Designing a nanobody against VP5

Target, VP5: MKNIYAIRDLKTNYGNPVCDINDDAAKRGFMMAVEYGQNELSKMPQDFELVKIGTFDEDTGEIVPCVMEIIITGFECLRLISREENSNAEK

Starting nanobody, numbered sequentially along its chain: EVKLVESGGGLVQPGGSLRLSCAASGSYSSIVITGWYRQTPGKQRDLVADIETGGKTDYGDSVKGRFTISRDNTKNTVYLQMNSLKPEDTAVYYCYGILSTGTQYWGQGTQVTVSS

The predicted pose of the binder on its target:
Amino acid sequence: MKNIYAIRDLKTNYGNPVCDINDDAAKRGFMMAVEYGQNELSKMPQDFELVKIGTFDEDTGEIVPCVMEIIITGFECLRLISREENSNAEK
Amino acid sequence: EVKLVESGGGLVQPGGSLRLSCAASGSYSSIVITGWYRQTPGKQRDLVADIETGGKTDYGDSVKGRFTISRDNTKNTVYLQMNSLKPEDTAVYYCYGILSTGTQYWGQGTQVTVSS
Repeated sequence: MKNIYAIRDLKTNYGNPVCDINDDAAKRGFMMAVEYGQNELSKMPQDFELVKIGTFDEDTGEIVPCVMEIIITGFECLRLISREENSNAEK
Repeated sequence: EVKLVESGGGLVQPGGSLRLSCAASGSYSSIVITGWYRQTPGKQRDLVADIETGGKTDYGDSVKGRFTISRDNTKNTVYLQMNSLKPEDTAVYYCYGILSTGTQYWGQGTQVTVSS
């Protein structure tokens, strides 16, 4: 059983859905894309959010939608990255 | 470039209140989070509060319920209302801004001293 995630562009619509094992794995991937990517997500993360939209059964191929749940916002990613940088700089 | 200017610091008795202001000037179209850190000598900077351009706020655990961050959309200014001040709130308070790129700008700092 995997979860189905999408990156929502708050100014347009949802990106292509992808599966991941759990929220923590999907969140880590999103944060890495924000920090190290070379696209609109990394340049304008405040316009994007990672959402969960359903589940995928790997054995049957069945997809079950869920009530959309925001996993992490681009704003929150910026906060977490900034706070880590501040801690490492040692004031 | 973006420049951040703090004001409103000073000396206050325990239980008192202060309001800090942080005004942004220059080209500020890409600042997406504005807020405050504080630092006592010899310690790391602690998050006090910040606010997103959309209005969502975040607070450090030690100030939650006593401090309120707000933004005046017409003046490009962020305020920190500090109530029920304690001696442990004594620090230099730095305004900061985060661009959409992750780049940070910092003000020069304003001293807040809570002492009888």

All structures and binding effects here come from computer prediction, not from experiment.

What happens when the starting binder is mutated from isoleucine 33 to aspartate and glutamate 52 to leucine?

Prediction: The design scores far below the start and cannot be placed reliably on the target. Originally, Ile33 in binding loop CDR1 rests against target Phe75, while Glu52 in CDR2 touches target Phe75 and Arg79 and forms a salt bridge with the arginine. Putting charge beside an aromatic ring and removing it beside an arginine could both be costly.

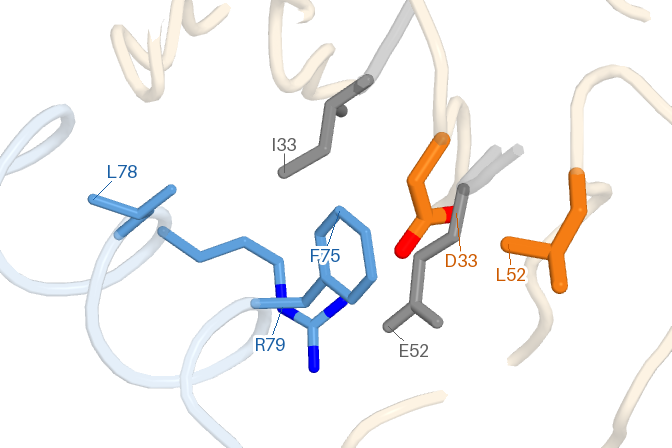
Glutamate 52 to leucine and isoleucine 33 to aspartate near target Phe75, Leu78 and Arg79, with old side chains gray, new ones orange and target residues blue. Here and below, any dashes link polar atoms that lie close in one sampled model; the discussion ignores those that don't recur across predictions.

How does glutamate 52 to serine fare alongside serine 100 to threonine?

Prediction: Binding is expected to be much weaker, with no dependable pose. Serine cannot replace the salt bridge to target Arg79. Threonine keeps the hydroxyl with which Ser100, in CDR3, can hydrogen-bond to the backbone of target Lys43, so the lost charge is the likelier cause.

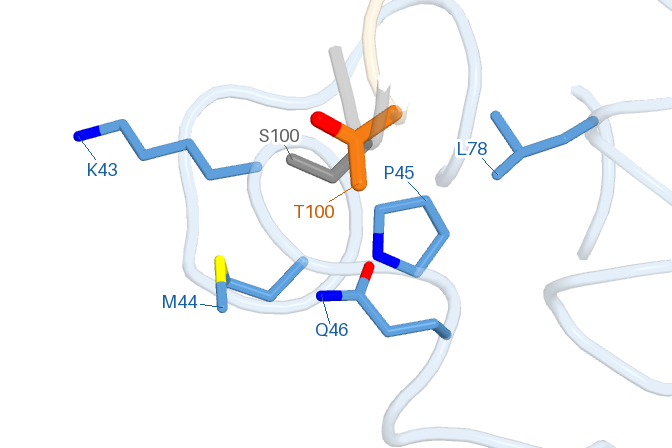
Serine 100 to threonine near target Lys43, Met44, Pro45 and Gln46.

What about isoleucine 33 to lysine with aspartate 58 to asparagine?

Prediction: The calculation strongly disfavors the pair and finds no settled arrangement. Lysine brings positive charge near target Arg79, and asparagine gives up the salt bridge from Asp58 in CDR2 to target Arg83. Either may suit this positive surface poorly.

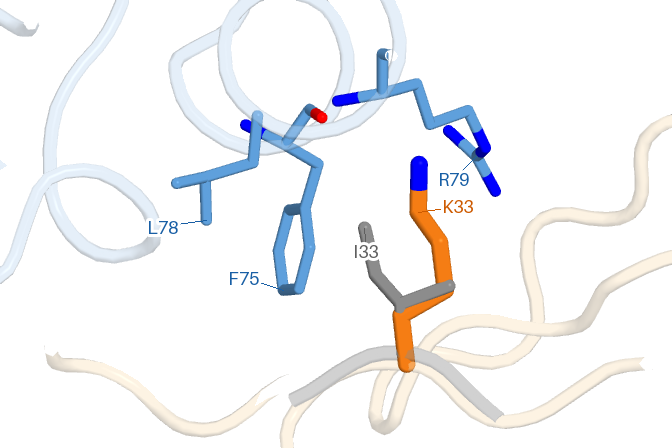
Isoleucine 33 to lysine, overlaid on the earlier pose, near target Phe75, Leu78 and Arg79.

What follows from serine 100 to tryptophan and threonine 101 to glutamate?

Prediction: This design is expected to be a far weaker binder, and its position is uncertain. Tryptophan may be too bulky where Ser100 meets the backbone of target Lys43. Binder Thr101 has no consistent contact to lose, though the added charge could matter.

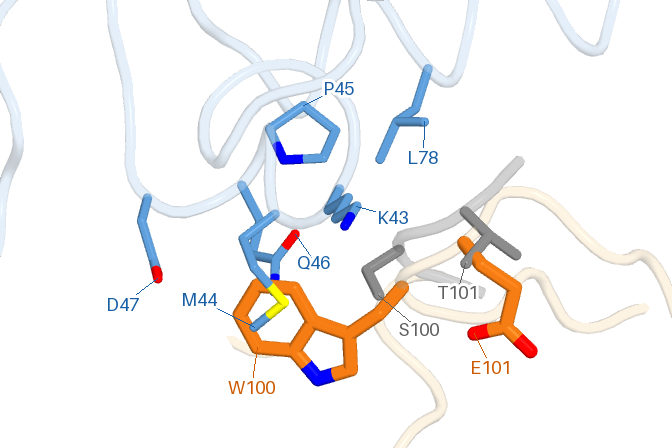
Serine 100 to tryptophan and threonine 101 to glutamate, overlaid on the earlier pose, near target Lys43, Pro45 and Gln46.

How do glutamate 52 to isoleucine and aspartate 58 to glutamate perform?

Prediction: They score far below the start, without a trustworthy pose. Isoleucine might still pack against target Phe75 but cannot pair with Arg79. Glu58 keeps its charge, although its extra length may misalign it with target Arg83.

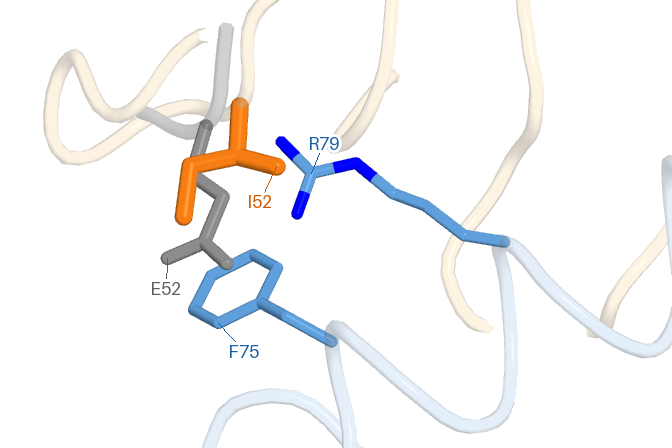
Glutamate 52 to isoleucine near target Phe75 and Arg79.

What does aspartate 50 to glutamate do alone?

Prediction: It is predicted to weaken binding sharply, leaving no reliable pose. Asp50 in CDR2 forms salt bridges with target Arg79 and Arg83. Glutamate has the same charge and is just one methylene longer, which suggests that exact reach matters here.

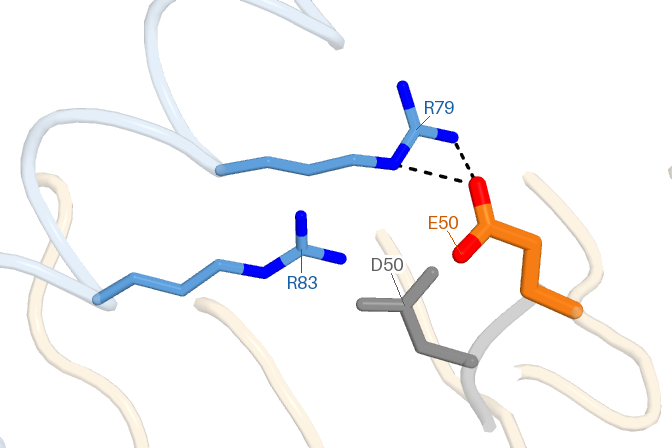
Aspartate 50 to glutamate near target Arg79 and Arg83.

What is the effect of valine 32 to glutamine with glutamate 52 to valine?

Prediction: The design is heavily disfavored, and the calculation cannot dock it convincingly. Val32 in CDR1 lies against target Gln46, and glutamine makes that position larger and polar. Losing the salt bridge from binder position 52 to target Arg79 again could suffice as an explanation.

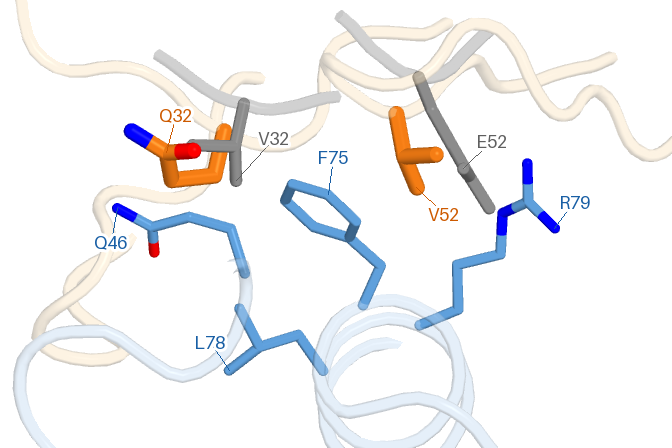
Glutamate 52 to valine and valine 32 to glutamine near target Gln46, Phe75 and Arg79.

How does isoleucine 98 to glutamate fare?

Prediction: It scores far below the start, with no well-defined complex. Ile98 in CDR3 sits against target Ser82. A carboxylate there would probably shed water without finding a compensating charge.

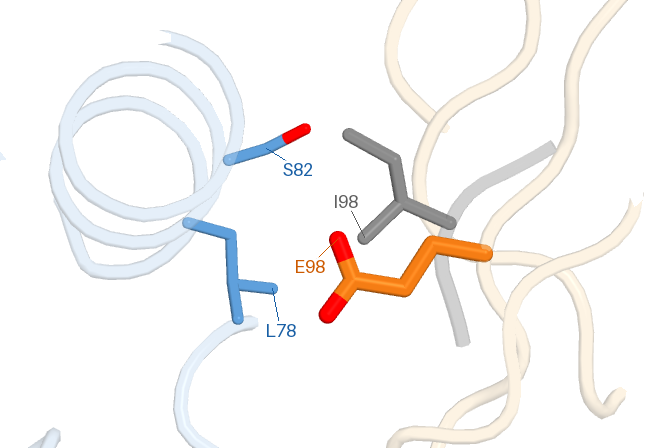
Isoleucine 98 to glutamate, overlaid on the earlier pose, near target Leu78 and Ser82.

What happens when aspartate 50 to glutamate is joined by threonine 53 to leucine?

Prediction: Binding is again expected to be far weaker, and the pose is unresolved. Thr53 in CDR2 only grazes target Phe75. Leucine there does not make up for Glu50, which is strongly disfavored by itself.

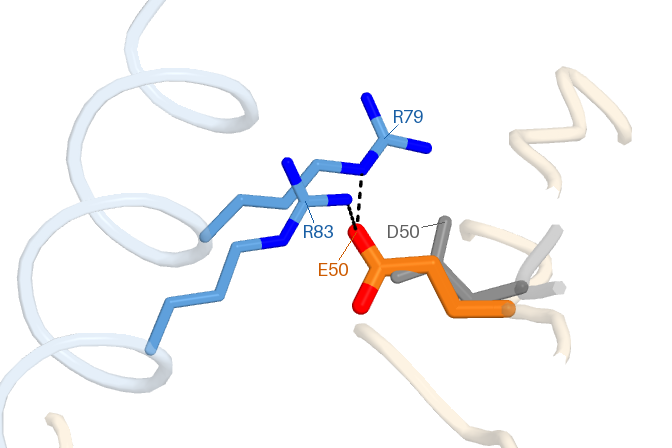
Aspartate 50 to glutamate near target Arg79 and Arg83.

What comes of glutamate 52 to aspartate with isoleucine 98 to valine?

Prediction: The pair is predicted to strengthen binding and replaces the start as the running best. Asp52 keeps the packing against target Phe75 and Arg79 and the salt bridge, while Val98 still meets target Ser82. Binder Ile33 shifts from target Phe75 to Leu78, and binder Tyr37 gains contact with target Asn86. Shorter side chains of the same chemistry may seat better, but neither mutation can be credited alone.

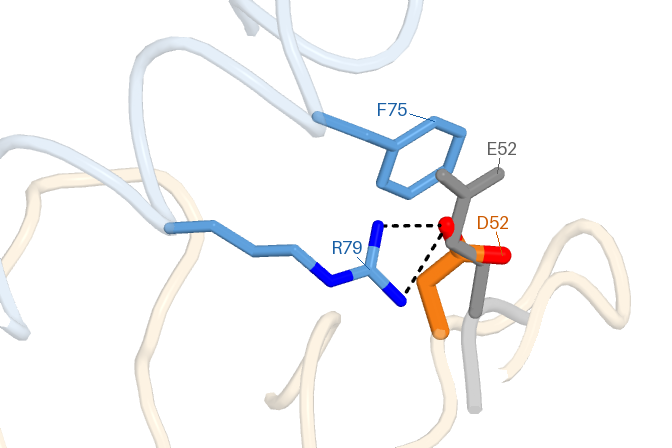
Glutamate 52 to aspartate near target Phe75 and Arg79.

From there, how do aspartate 52 to asparagine and glycine 54 to tyrosine perform?

Prediction: They score far below the running best and yield no credible pose. Asparagine resembles aspartate in shape but cannot form the salt bridge with target Arg79. Tyrosine may also crowd CDR2, where Gly54 just brushes target Phe75.

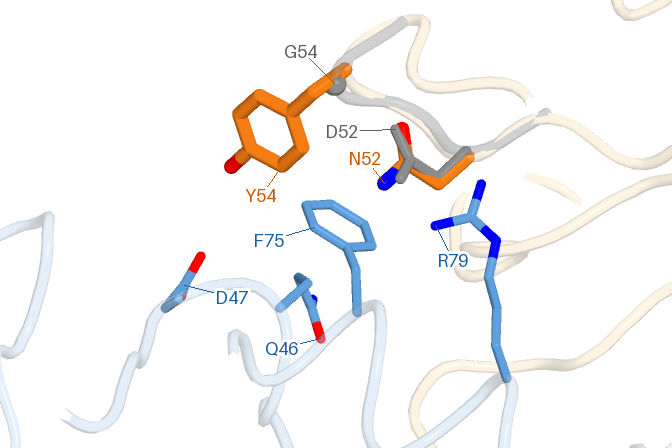
Aspartate 52 to asparagine and glycine 54 to tyrosine, overlaid on the earlier pose, near target Gln46, Phe75 and Arg79.

What about isoleucine 51 to leucine with glutamine 104 to serine?

Prediction: This is expected to be a weaker binder than the running best. Position 51 in CDR2 hardly meets target Arg79 with either side chain. Gln104 in CDR3 lies against target Ser82 and hydrogen-bonds to Glu85 and Asn86, whereas serine scarcely reaches Ser82 and Asn86. Those lost bonds probably explain the drop.

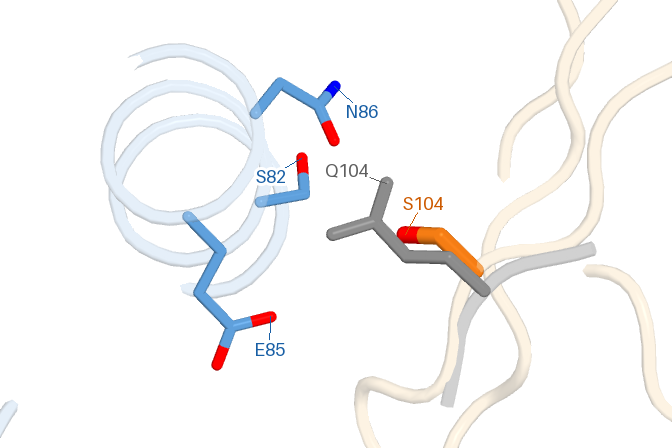
Glutamine 104 to serine near target Ser82, Glu85 and Asn86.

How does aspartate 50 to phenylalanine fare with aspartate 58 to glutamate?

Prediction: The calculation strongly disfavors this design and cannot position it reliably. Phenylalanine puts a bulky, neutral ring where Asp50 pairs with target Arg79 and Arg83, and Glu58 lengthens another partner of Arg83. Both changes could disturb this cluster of charges.

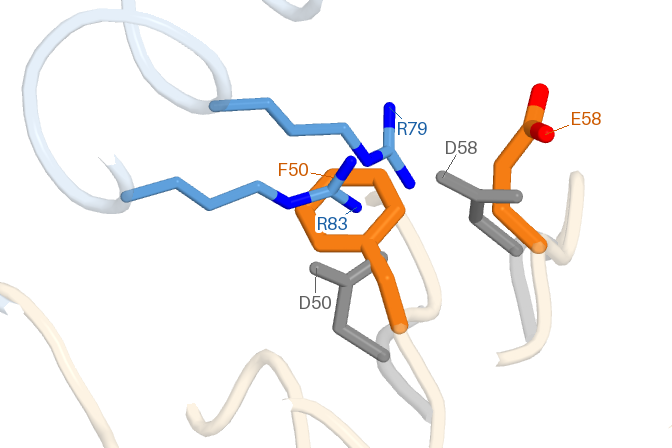
Aspartate 50 to phenylalanine and aspartate 58 to glutamate, overlaid on the earlier pose, near target Arg79 and Arg83.

What follows from tyrosine 96 to histidine and leucine 99 to glycine?

Prediction: The design scores above the running best, so both CDR3 mutations carry forward. His96 lightly touches target Asn86, where tyrosine had no consistent contact, and position 99 remains marginal to target Leu78. Binder Tyr37 and Trp106 both lose their packing against target Asn86. The contacts do not explain the gain.

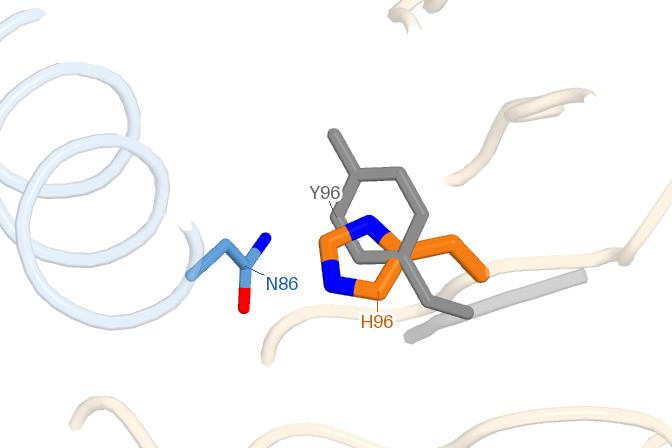
Tyrosine 96 to histidine near target Asn86.

What does glycine 102 to lysine do alone?

Prediction: It is predicted to strengthen binding, giving a new running best. Gly102 in CDR3 only skims target Leu78 and Glu85. Lysine lies along target Glu35, Leu78 and Ile81 and hydrogen-bonds to the backbone of Val34 and Ser42, while binder Trp106 regains target Asn86. Its long hydrocarbon stem and amine tip appear to suit a site with nonpolar walls and backbone oxygens beyond.

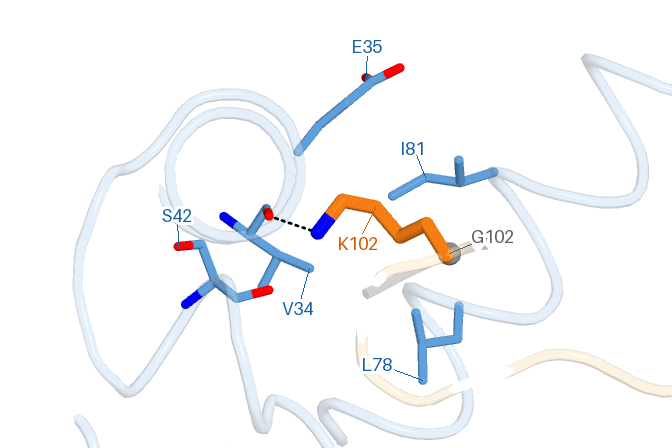
Glycine 102 to lysine near target Val34, Glu35, Ser42, Leu78 and Ile81.

How do threonine 101 to phenylalanine and lysine 102 to arginine perform?

Prediction: They score far below the running best, despite new contacts. Phe101 leans on target Lys43, which threonine hardly reached, and binder Leu47 meets target Arg83. Arg102 retains lysine's packing and adds a salt bridge to target Glu85, but trades the backbone bonds to Val34 and Ser42 for bonding to Glu35. Binder Val98 loses target Ser82, and Ser100 and Gln104 lose their hydrogen bonds to the backbone of target Lys43 and Ser82, respectively. Either larger side chain may displace CDR3.

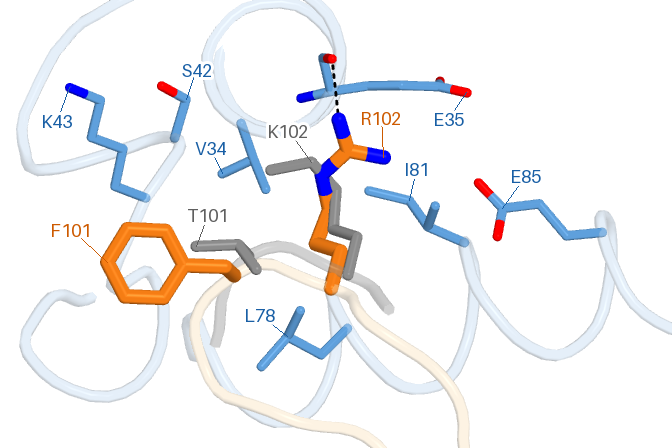
Lysine 102 to arginine and threonine 101 to phenylalanine near target Val34, Glu35, Ser42, Lys43 and Glu85.

The best design overall carries Asp52, His96, Val98, Gly99 and Lys102. It scores far above the start, with moderate confidence in its modelled interface.

Final nanobody: EVKLVESGGGLVQPGGSLRLSCAASGSYSSIVITGWYRQTPGKQRDLVADIDTGGKTDYGDSVKGRFTISRDNTKNTVYLQMNSLKPEDTAVYYCHGVGSTKTQYWGQGTQVTVSS

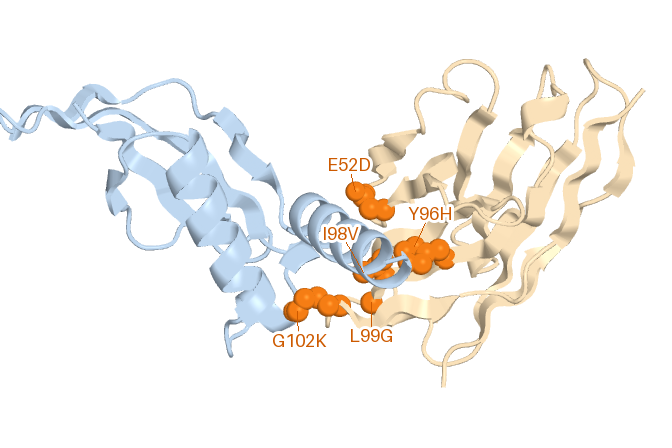
The final complex, with the target pale blue, the binder pale orange and side chains that differ from the start as orange spheres.

For VP5, the predictions favor aspartates at binder positions 50, 52 and 58, facing target Arg79 and Arg83. They favor keeping nonpolar Val32, Ile33 and Val98 against target Gln46, Leu78 and Ser82, respectively. In CDR3, they also favor small, polar Ser100 beside target Lys43, Lys102 reaching past target Leu78 and Ile81 to backbone atoms, and Gln104 spanning target Ser82, Glu85 and Asn86.

The clearest things to avoid are glutamate at binder positions 50 and 98, each strongly disfavored alone. Paired mutations also argue, less directly, against neutralizing the acidic positions, charging position 33, shortening 104, or putting bulky rings at 100 or 101.